Interviewer: The target is a cytidyltransferase-like domain-containing protein from Nanoarchaeota, possibly just one domain of it. Its sequence is: MTTLILIGKFQPFHKGHFYRIVESYKDFSRIVIIPIYYKRRGEILSSKHPIPIEIRVKYIDKILSTYLERKSYIIYPINMAERSFIGKFVQLLESIGDKEYIIYTRDITRYLIFSLFRVIAYNNFDVKVYYEKTNIFPLER

The starting design is a 71-residue minibinder: NSEKVKRLALEMIEVLAELQVVEIASEDVPGGEKAEKYREEMIKLLQRFLKKFEKFVDQMKKDAKEAKKKQ

The predicted pose of the binder on its target:
Amino acid sequence: MTTLILIGKFQPFHKGHFYRIVESYKDFSRIVIIPIYYKRRGEILSSKHPIPIEIRVKYIDKILSTYLERKSYIIYPINMAERSFIGKFVQLLESIGDKEYIIYTRDITRYLIFSLFRVIAYNNFDVKVYYEKTNIFPLER
Amino acid sequence: NSEKVKRLALEMIEVLAELQVVEIASEDVPGGEKAEKYREEMIKLLQRFLKKFEKFVDQMKKDAKEAKKKQ
Repeated sequence: MTTLILIGKFQPFHKGHFYRIVESYKDFSRIVIIPIYYKRRGEILSSKHPIPIEIRVKYIDKILSTYLERKSYIIYPINMAERSFIGKFVQLLESIGDKEYIIYTRDITRYLIFSLFRVIAYNNFDVKVYYEKTNIFPLER
Repeated sequence: NSEKVKRLALEMIEVLAELQVVEIASEDVPGGEKAEKYREEMIKLLQRFLKKFEKFVDQMKKDAKEAKKKQ
């Protein structure tokens, strides 16, 4: 069984993200949505990152809960400014307990980060990482 | 040694994550466009190392598959 993980800003979560989830969710044991944020003393916001994480999570959940059963998806925000974020990601994967994980991202830096995670975790998890350019999504059917 | 490689991978993850923190924190600061360009150049440099890391990860996956087949 395979878990699909979508990592992104989701500012906002838009219909392209939604269609990918709706088309794919029956092919996976679980869909995990990871909206990333950056928080040290307070959340770091900017003109390109304007929406607080709590608002983004509520919006994504409102949309997904309208169309999917709540048991079919997890929304798990990750603070990528904290040193422990890899440890929390490991804890998430352990709590899901699946054999295979597919990570999908549209950002080259996050692609690098999670490709390096494969180096750390190759003995523990079977992880594949895809960047948006991969039109050949191997588990779509 | 796989433990040394894992430590290096974790250190590089921390650098990449810190570059994103700096980029976001600097976007709206006066003079931030200079800092943004500097960060973009550093990200480009790390992207060039991505191919070397991808080859390394592919080799580690090959080694893991080979080990599993020999169990």

What does the site look like?

Designer: The target offers a hydrophobic helical surface, including F85, I113, L116 and I120, beside more polar loops carrying Y38, R40 and S46. The binder starts with two helices against it. Every structure and binding outcome here is a computer prediction, not a measurement.

Interviewer: Each step mutates the binder's parent sequence, meaning the best design so far. Does binding rise after L16M, F56Y and D58P?

Designer: No, it is predicted to fall. In helix 1, M16 loses leucine's contact with target L112. In helix 2, Y56 leaves target V119, and P58 gives up a salt bridge to target R118. Proline may also strain the helix.

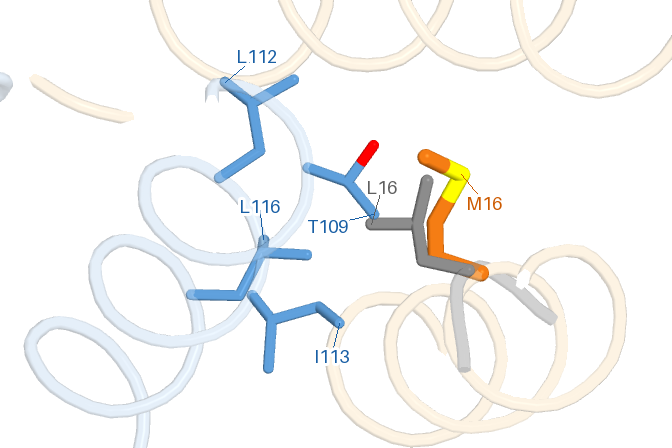
L16M near target T109, L112, I113 and L116, with the old side chain gray, the new one orange and target residues blue. Throughout, dashed lines are the polar contacts of just the one model drawn; some don't hold up in repeat predictions, and the text doesn't count them.

Interviewer: How does the L16F, E27S variant compare with the parent sequence?

Designer: Its predicted affinity falls short. F16 also misses target L112, while S27 keeps the hydrogen bond to target S46. Binder Q20 loses its hydrogen bonds to target Y38 and D107, perhaps displaced by the bulky ring.

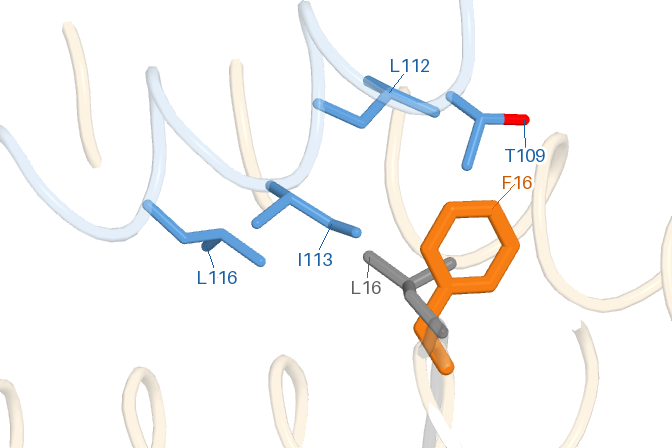
L16F beside target T109, L112, I113 and L116.

Interviewer: Are E18R, E27D and F53V likely to hurt the interaction?

Designer: No, it is expected to stay about the same. D27 preserves the contacts with target S46 and K48, and V53 trades target L116 for V119. R18 loses the salt bridge to target R40, so that pairing seems dispensable here.

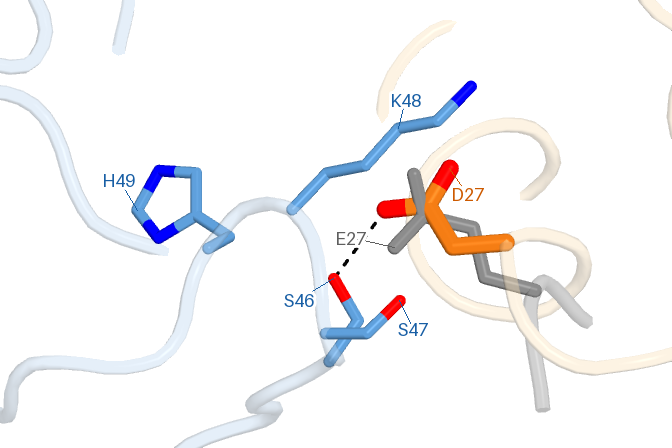
E27D with target S46, S47, K48 and H49.

Interviewer: If we introduced I13K and D28G, should we expect improvement?

Designer: No, expect a large decline. No reliable bound structure emerges. I13 normally nestles among target F85, I86, I113 and L116, where burying a charge is probably costly. Glycine also removes the side chain that hydrogen-bonds to target S47.

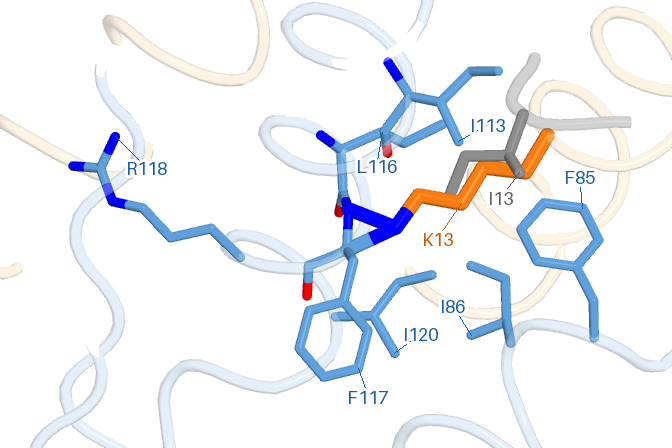
I13K among target F85, I86, I113 and L116.

Interviewer: Does binding rise after A9V and F56M?

Designer: No, the prediction is that it falls. Neither new residue keeps its contact with target V119, and binder I13 loses target F85 and I113. Branched valine may hold helix 1 away from a surface that alanine fits closely.

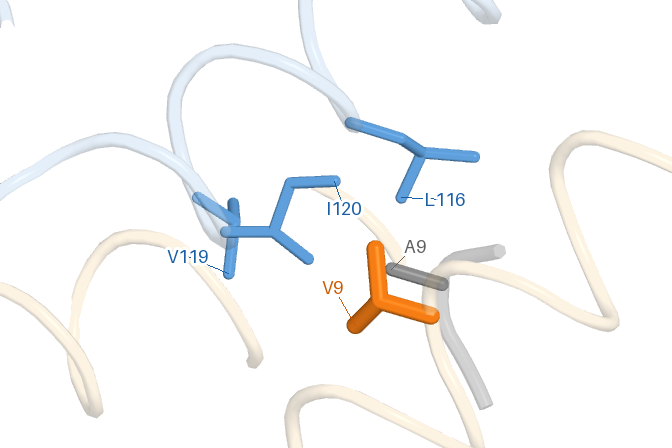
A9V facing target L116, V119 and I120.

Interviewer: How does S2Y, I13Y, E27L compare?

Designer: It falls far short in predicted affinity, and its placement is uncertain. S2 only grazes target Y122 in the parent sequence. More plausibly, tyrosine crowds I13's niche, or leucine costs E27's hydrogen bond to target S46.

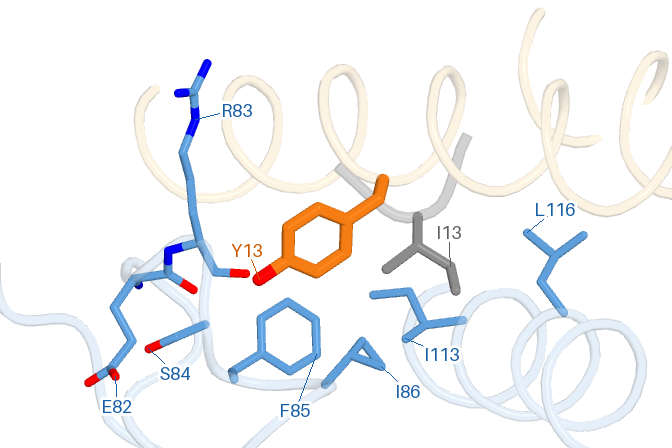
I13Y, with the variant overlaid on the earlier pose, near target F85, I86, I113 and L116.

Interviewer: Are L10V, V21Q and Q47F likely to hurt?

Designer: Yes, they are predicted to weaken binding. V10 still touches target I120, Q21 gains a hydrogen bond to target R40, and F47 adds target Y111. Helix 2 loses contacts elsewhere, including binder F56 with target V119, but the contacts offer no clear explanation.

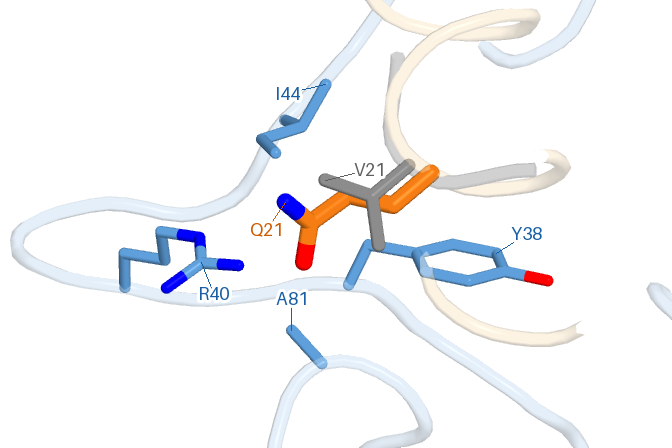
V21Q beside target Y38, R40, I44 and A81.

Interviewer: Should we expect improvement from A9K and E27A?

Designer: No, expect a steep decline, with no trustworthy binding arrangement. Lysine puts a long, charged side chain where A9 meets target L116, V119 and I120. Alanine cannot make E27's hydrogen bond to target S46. Either could be responsible.

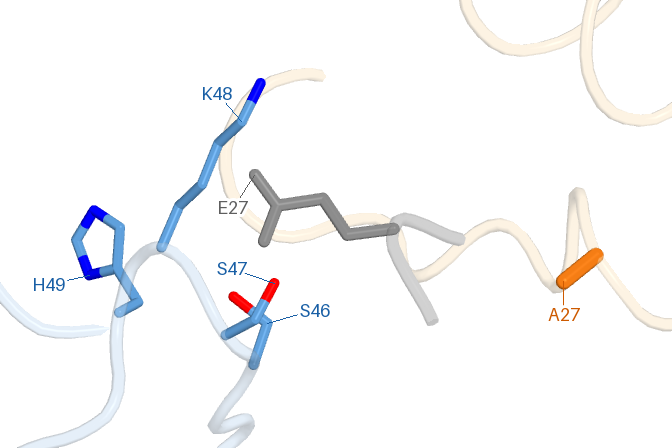
E27A, with the variant overlaid on the earlier pose, near target S46, S47, K48 and H49.

Interviewer: Does binding rise after I13M and Q20W?

Designer: No, predicted binding falls sharply, and the binder finds no dependable position. Methionine is hydrophobic but lacks isoleucine's compact branching. Tryptophan is much larger than Q20 and is unlikely to reproduce its hydrogen bonds to target Y38 and D107.

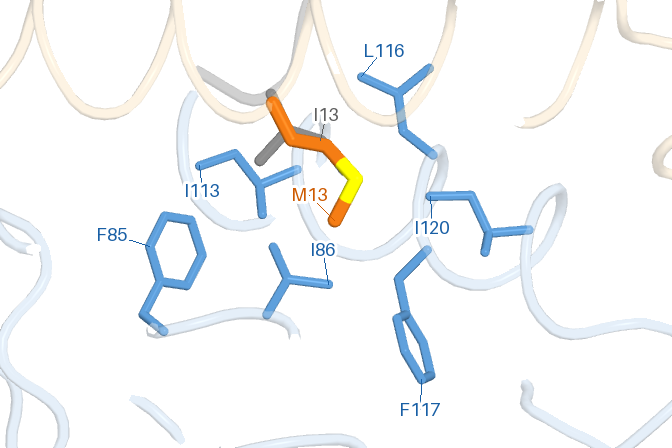
I13M among target F85, I86, I113 and L116.

Interviewer: How does K6F, L50I compare with the parent sequence?

Designer: It matches it closely in predicted affinity. F6 keeps target Y122 but loses I120, while I50 keeps target L112 and exchanges Y111 for L116. These positions seem to allow some rearrangement.

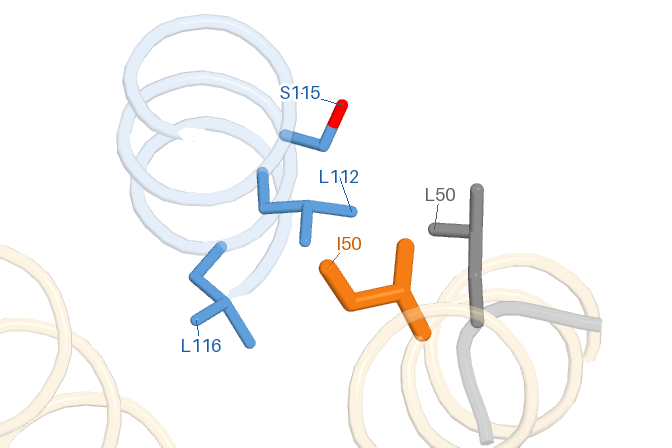
L50I, with the old binder overlaid on the new pose, near target L112, S115 and L116.

Interviewer: Are A9L, Q20L and L46M likely to hurt?

Designer: Yes, weaker binding is expected. The binder shifts, L9 loses target L116, and M46 loses a marginal touch on target L112. L20 still meets target T109 but cannot hydrogen-bond to Y38 or D107, suggesting that this spot needs a polar partner.

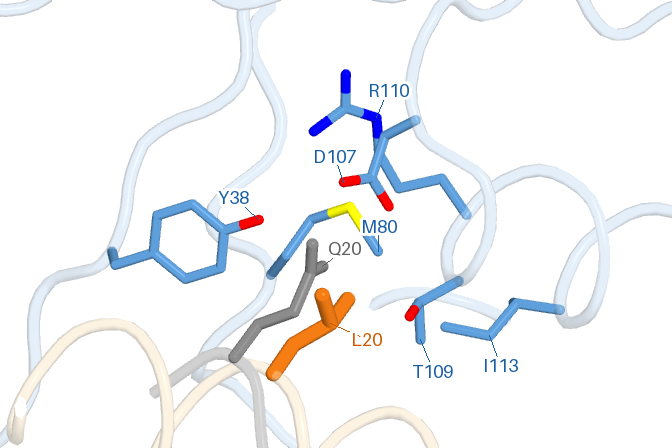
Q20L near target Y38, D107 and T109.

Interviewer: If we introduced V21T and E23Q, should the binder improve?

Designer: Yes, improvement is expected, and this becomes the parent sequence. T21 keeps target Y38 and A81 but leaves R40. Position 23 has no lasting contact before or after. A valine-sized polar residue may suit this loop region, though the contacts don't account for the gain.

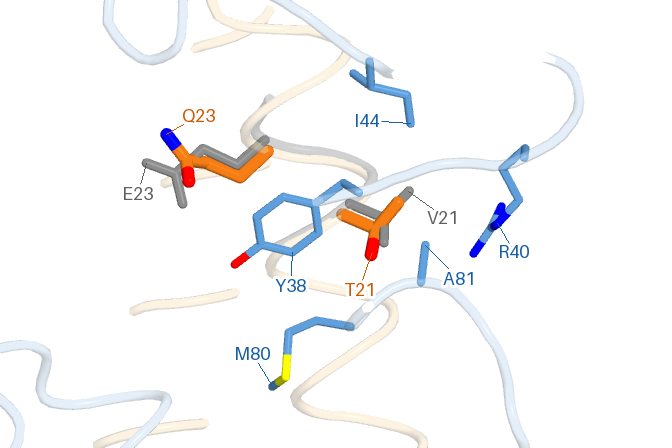
V21T and E23Q, shown with target Y38, R40 and A81.

Interviewer: Does binding rise after N1P, E41R and L46K?

Designer: Yes, it is predicted to rise greatly, so these mutations carry forward too. Unlike asparagine, P1 rests against target V119 and Y122, a plausible fit for its nonpolar ring. R41 and K46 make no stable target contact but add positive charge to helix 2. No mutation can be credited alone.

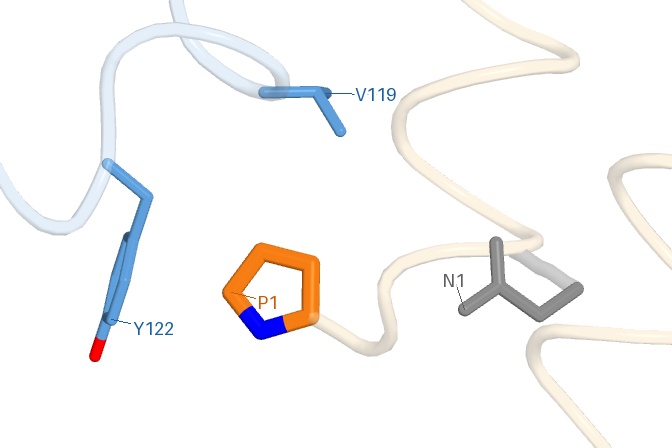
N1P, with the old binder overlaid on the new pose, beside target V119 and Y122.

Interviewer: How does A9M, L10I, L16A compare with this new parent sequence?

Designer: Its predicted affinity is far lower. M9 and I10 both lose target I120, and I10 only brushes target I86. A16 keeps target I113 but no longer reaches T109 or L112, probably leaving a gap in the hydrophobic packing.

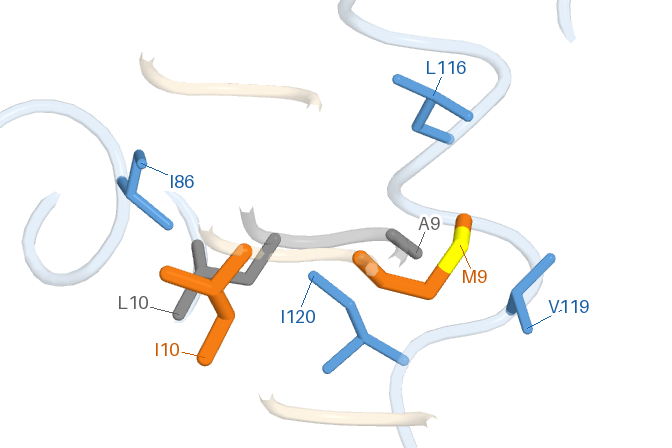
A9M and L10I against target I86, L116, V119 and I120.

Interviewer: Are P1L, K6I and E18W likely to hurt?

Designer: Yes, the expected damage is large. L1 loses target Y122, I6 loses lysine's faint contacts, and W18 lies against target R40 without a salt bridge. That bridge is also absent with E18R, at little apparent cost, so weakened packing may matter more: binder M12 and L16 lose target L116 and L112, respectively.

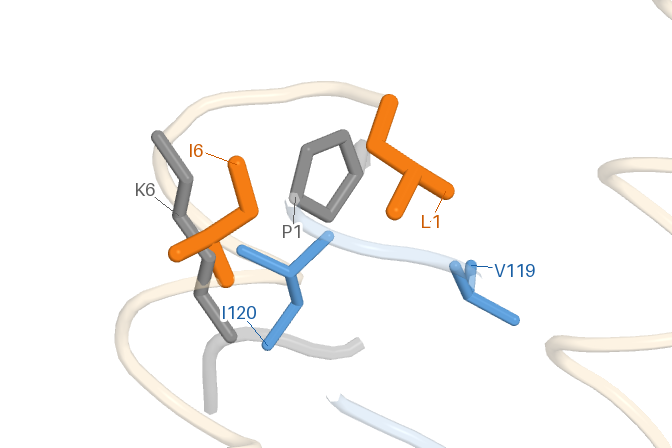
P1L and K6I, with the old binder overlaid on the new pose, near target V119 and I120.

Interviewer: Should we expect improvement from I24V, E40Q and K44E?

Designer: No, expect no meaningful change, so the parent sequence stays. V24 keeps target Y38 and H49 while losing L45 and S46, which suggests that a slightly smaller side chain suffices. Binder positions 40 and 44 have no persistent target contact either way.

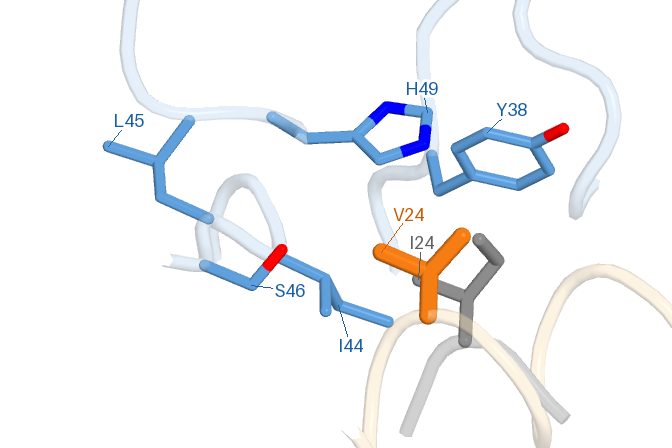
I24V beside target Y38, L45, S46 and H49.

Interviewer: Does binding rise after K6I, I13N and E14L?

Designer: No, a large fall is predicted. N13 hydrogen-bonds to the backbone of target I113 but loses F85 and F117, probably a poor trade in such a hydrophobic spot. L14 replaces a salt bridge to target R83 with simple packing, and I6 remains marginal.

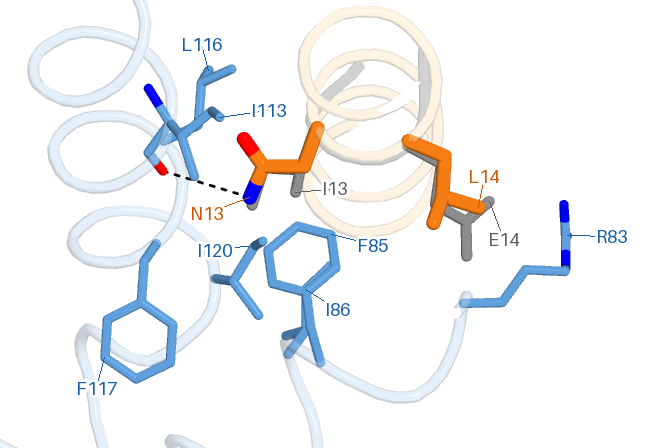
I13N and E14L near target R83, F85, I113 and F117.

Interviewer: How does P1Y, M12F compare?

Designer: It falls well short in predicted affinity. Y1 still meets target V119 and Y122, and F12 still meets target L116. However, binder A9 loses target L116 and I120, so the larger rings may prop the helix away.

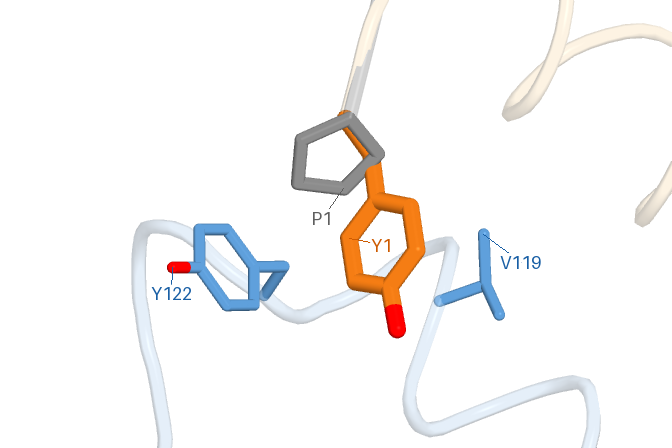
P1Y beside target V119 and Y122.

Interviewer: Are K6F and L16T likely to hurt?

Designer: Yes, binding is predicted to weaken. F6 rests on target I120, but T16 loses target T109 and L112, and binder A9 loses target L116 and I120. K6F appears earlier in a neutral variant, which casts suspicion on the shorter, polar threonine without proving it responsible.

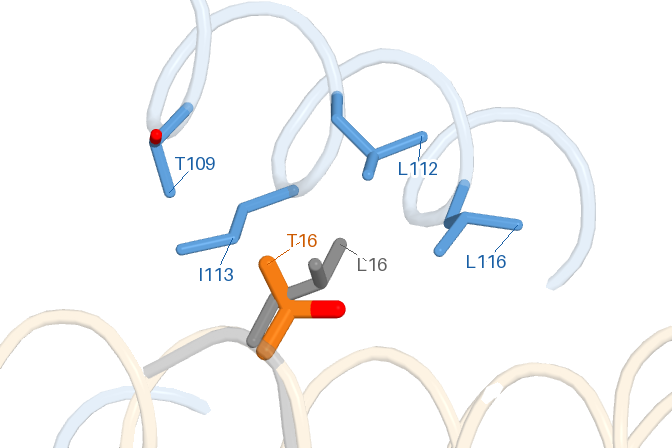
L16T facing target T109, L112, I113 and L116.

Interviewer: Which design comes out best overall?

Designer: The one carrying N1P, V21T, E23Q, E41R and L46K. It is predicted to bind far better than the start, with a confidently modelled interface. Its sequence is: PSEKVKRLALEMIEVLAELQTVQIASEDVPGGEKAEKYRERMIKLKQRFLKKFEKFVDQMKKDAKEAKKKQ

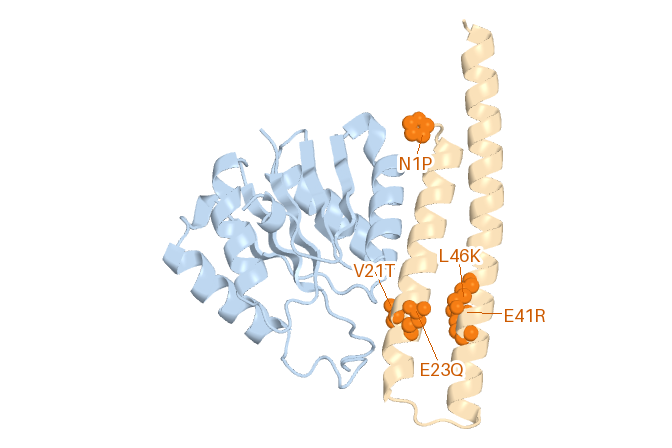
The whole final complex, with the target pale blue, the binder pale orange and side chains that differ from the start as orange spheres.

Interviewer: So what does this target want from a binder?

Designer: The predictions favor a closely fitted hydrophobic face on helix 1. That means small A9 against target L116, V119 and I120, branched I13 among target F85, I86 and I113, and L16 reaching target T109 and L112. Binder L10 and M12 flank them, and compact P1 meets target V119 and Y122.

Toward the target's loops, they favor Q20 hydrogen-bonding to target Y38 and D107, small T21 by target A81, and isoleucine or valine at 24. Acidic residues at 27 and 28 hydrogen-bond to target S46 and S47, and E14 pairs with target R83. Helix 2 appears more forgiving at 40, 44, 50 and 53.

Because the mutations come in groups, each preference is an inference. Still, the predictions argue against enlarging A9, replacing I13, L16 or P1, or putting hydrophobic side chains in place of Q20 and E27.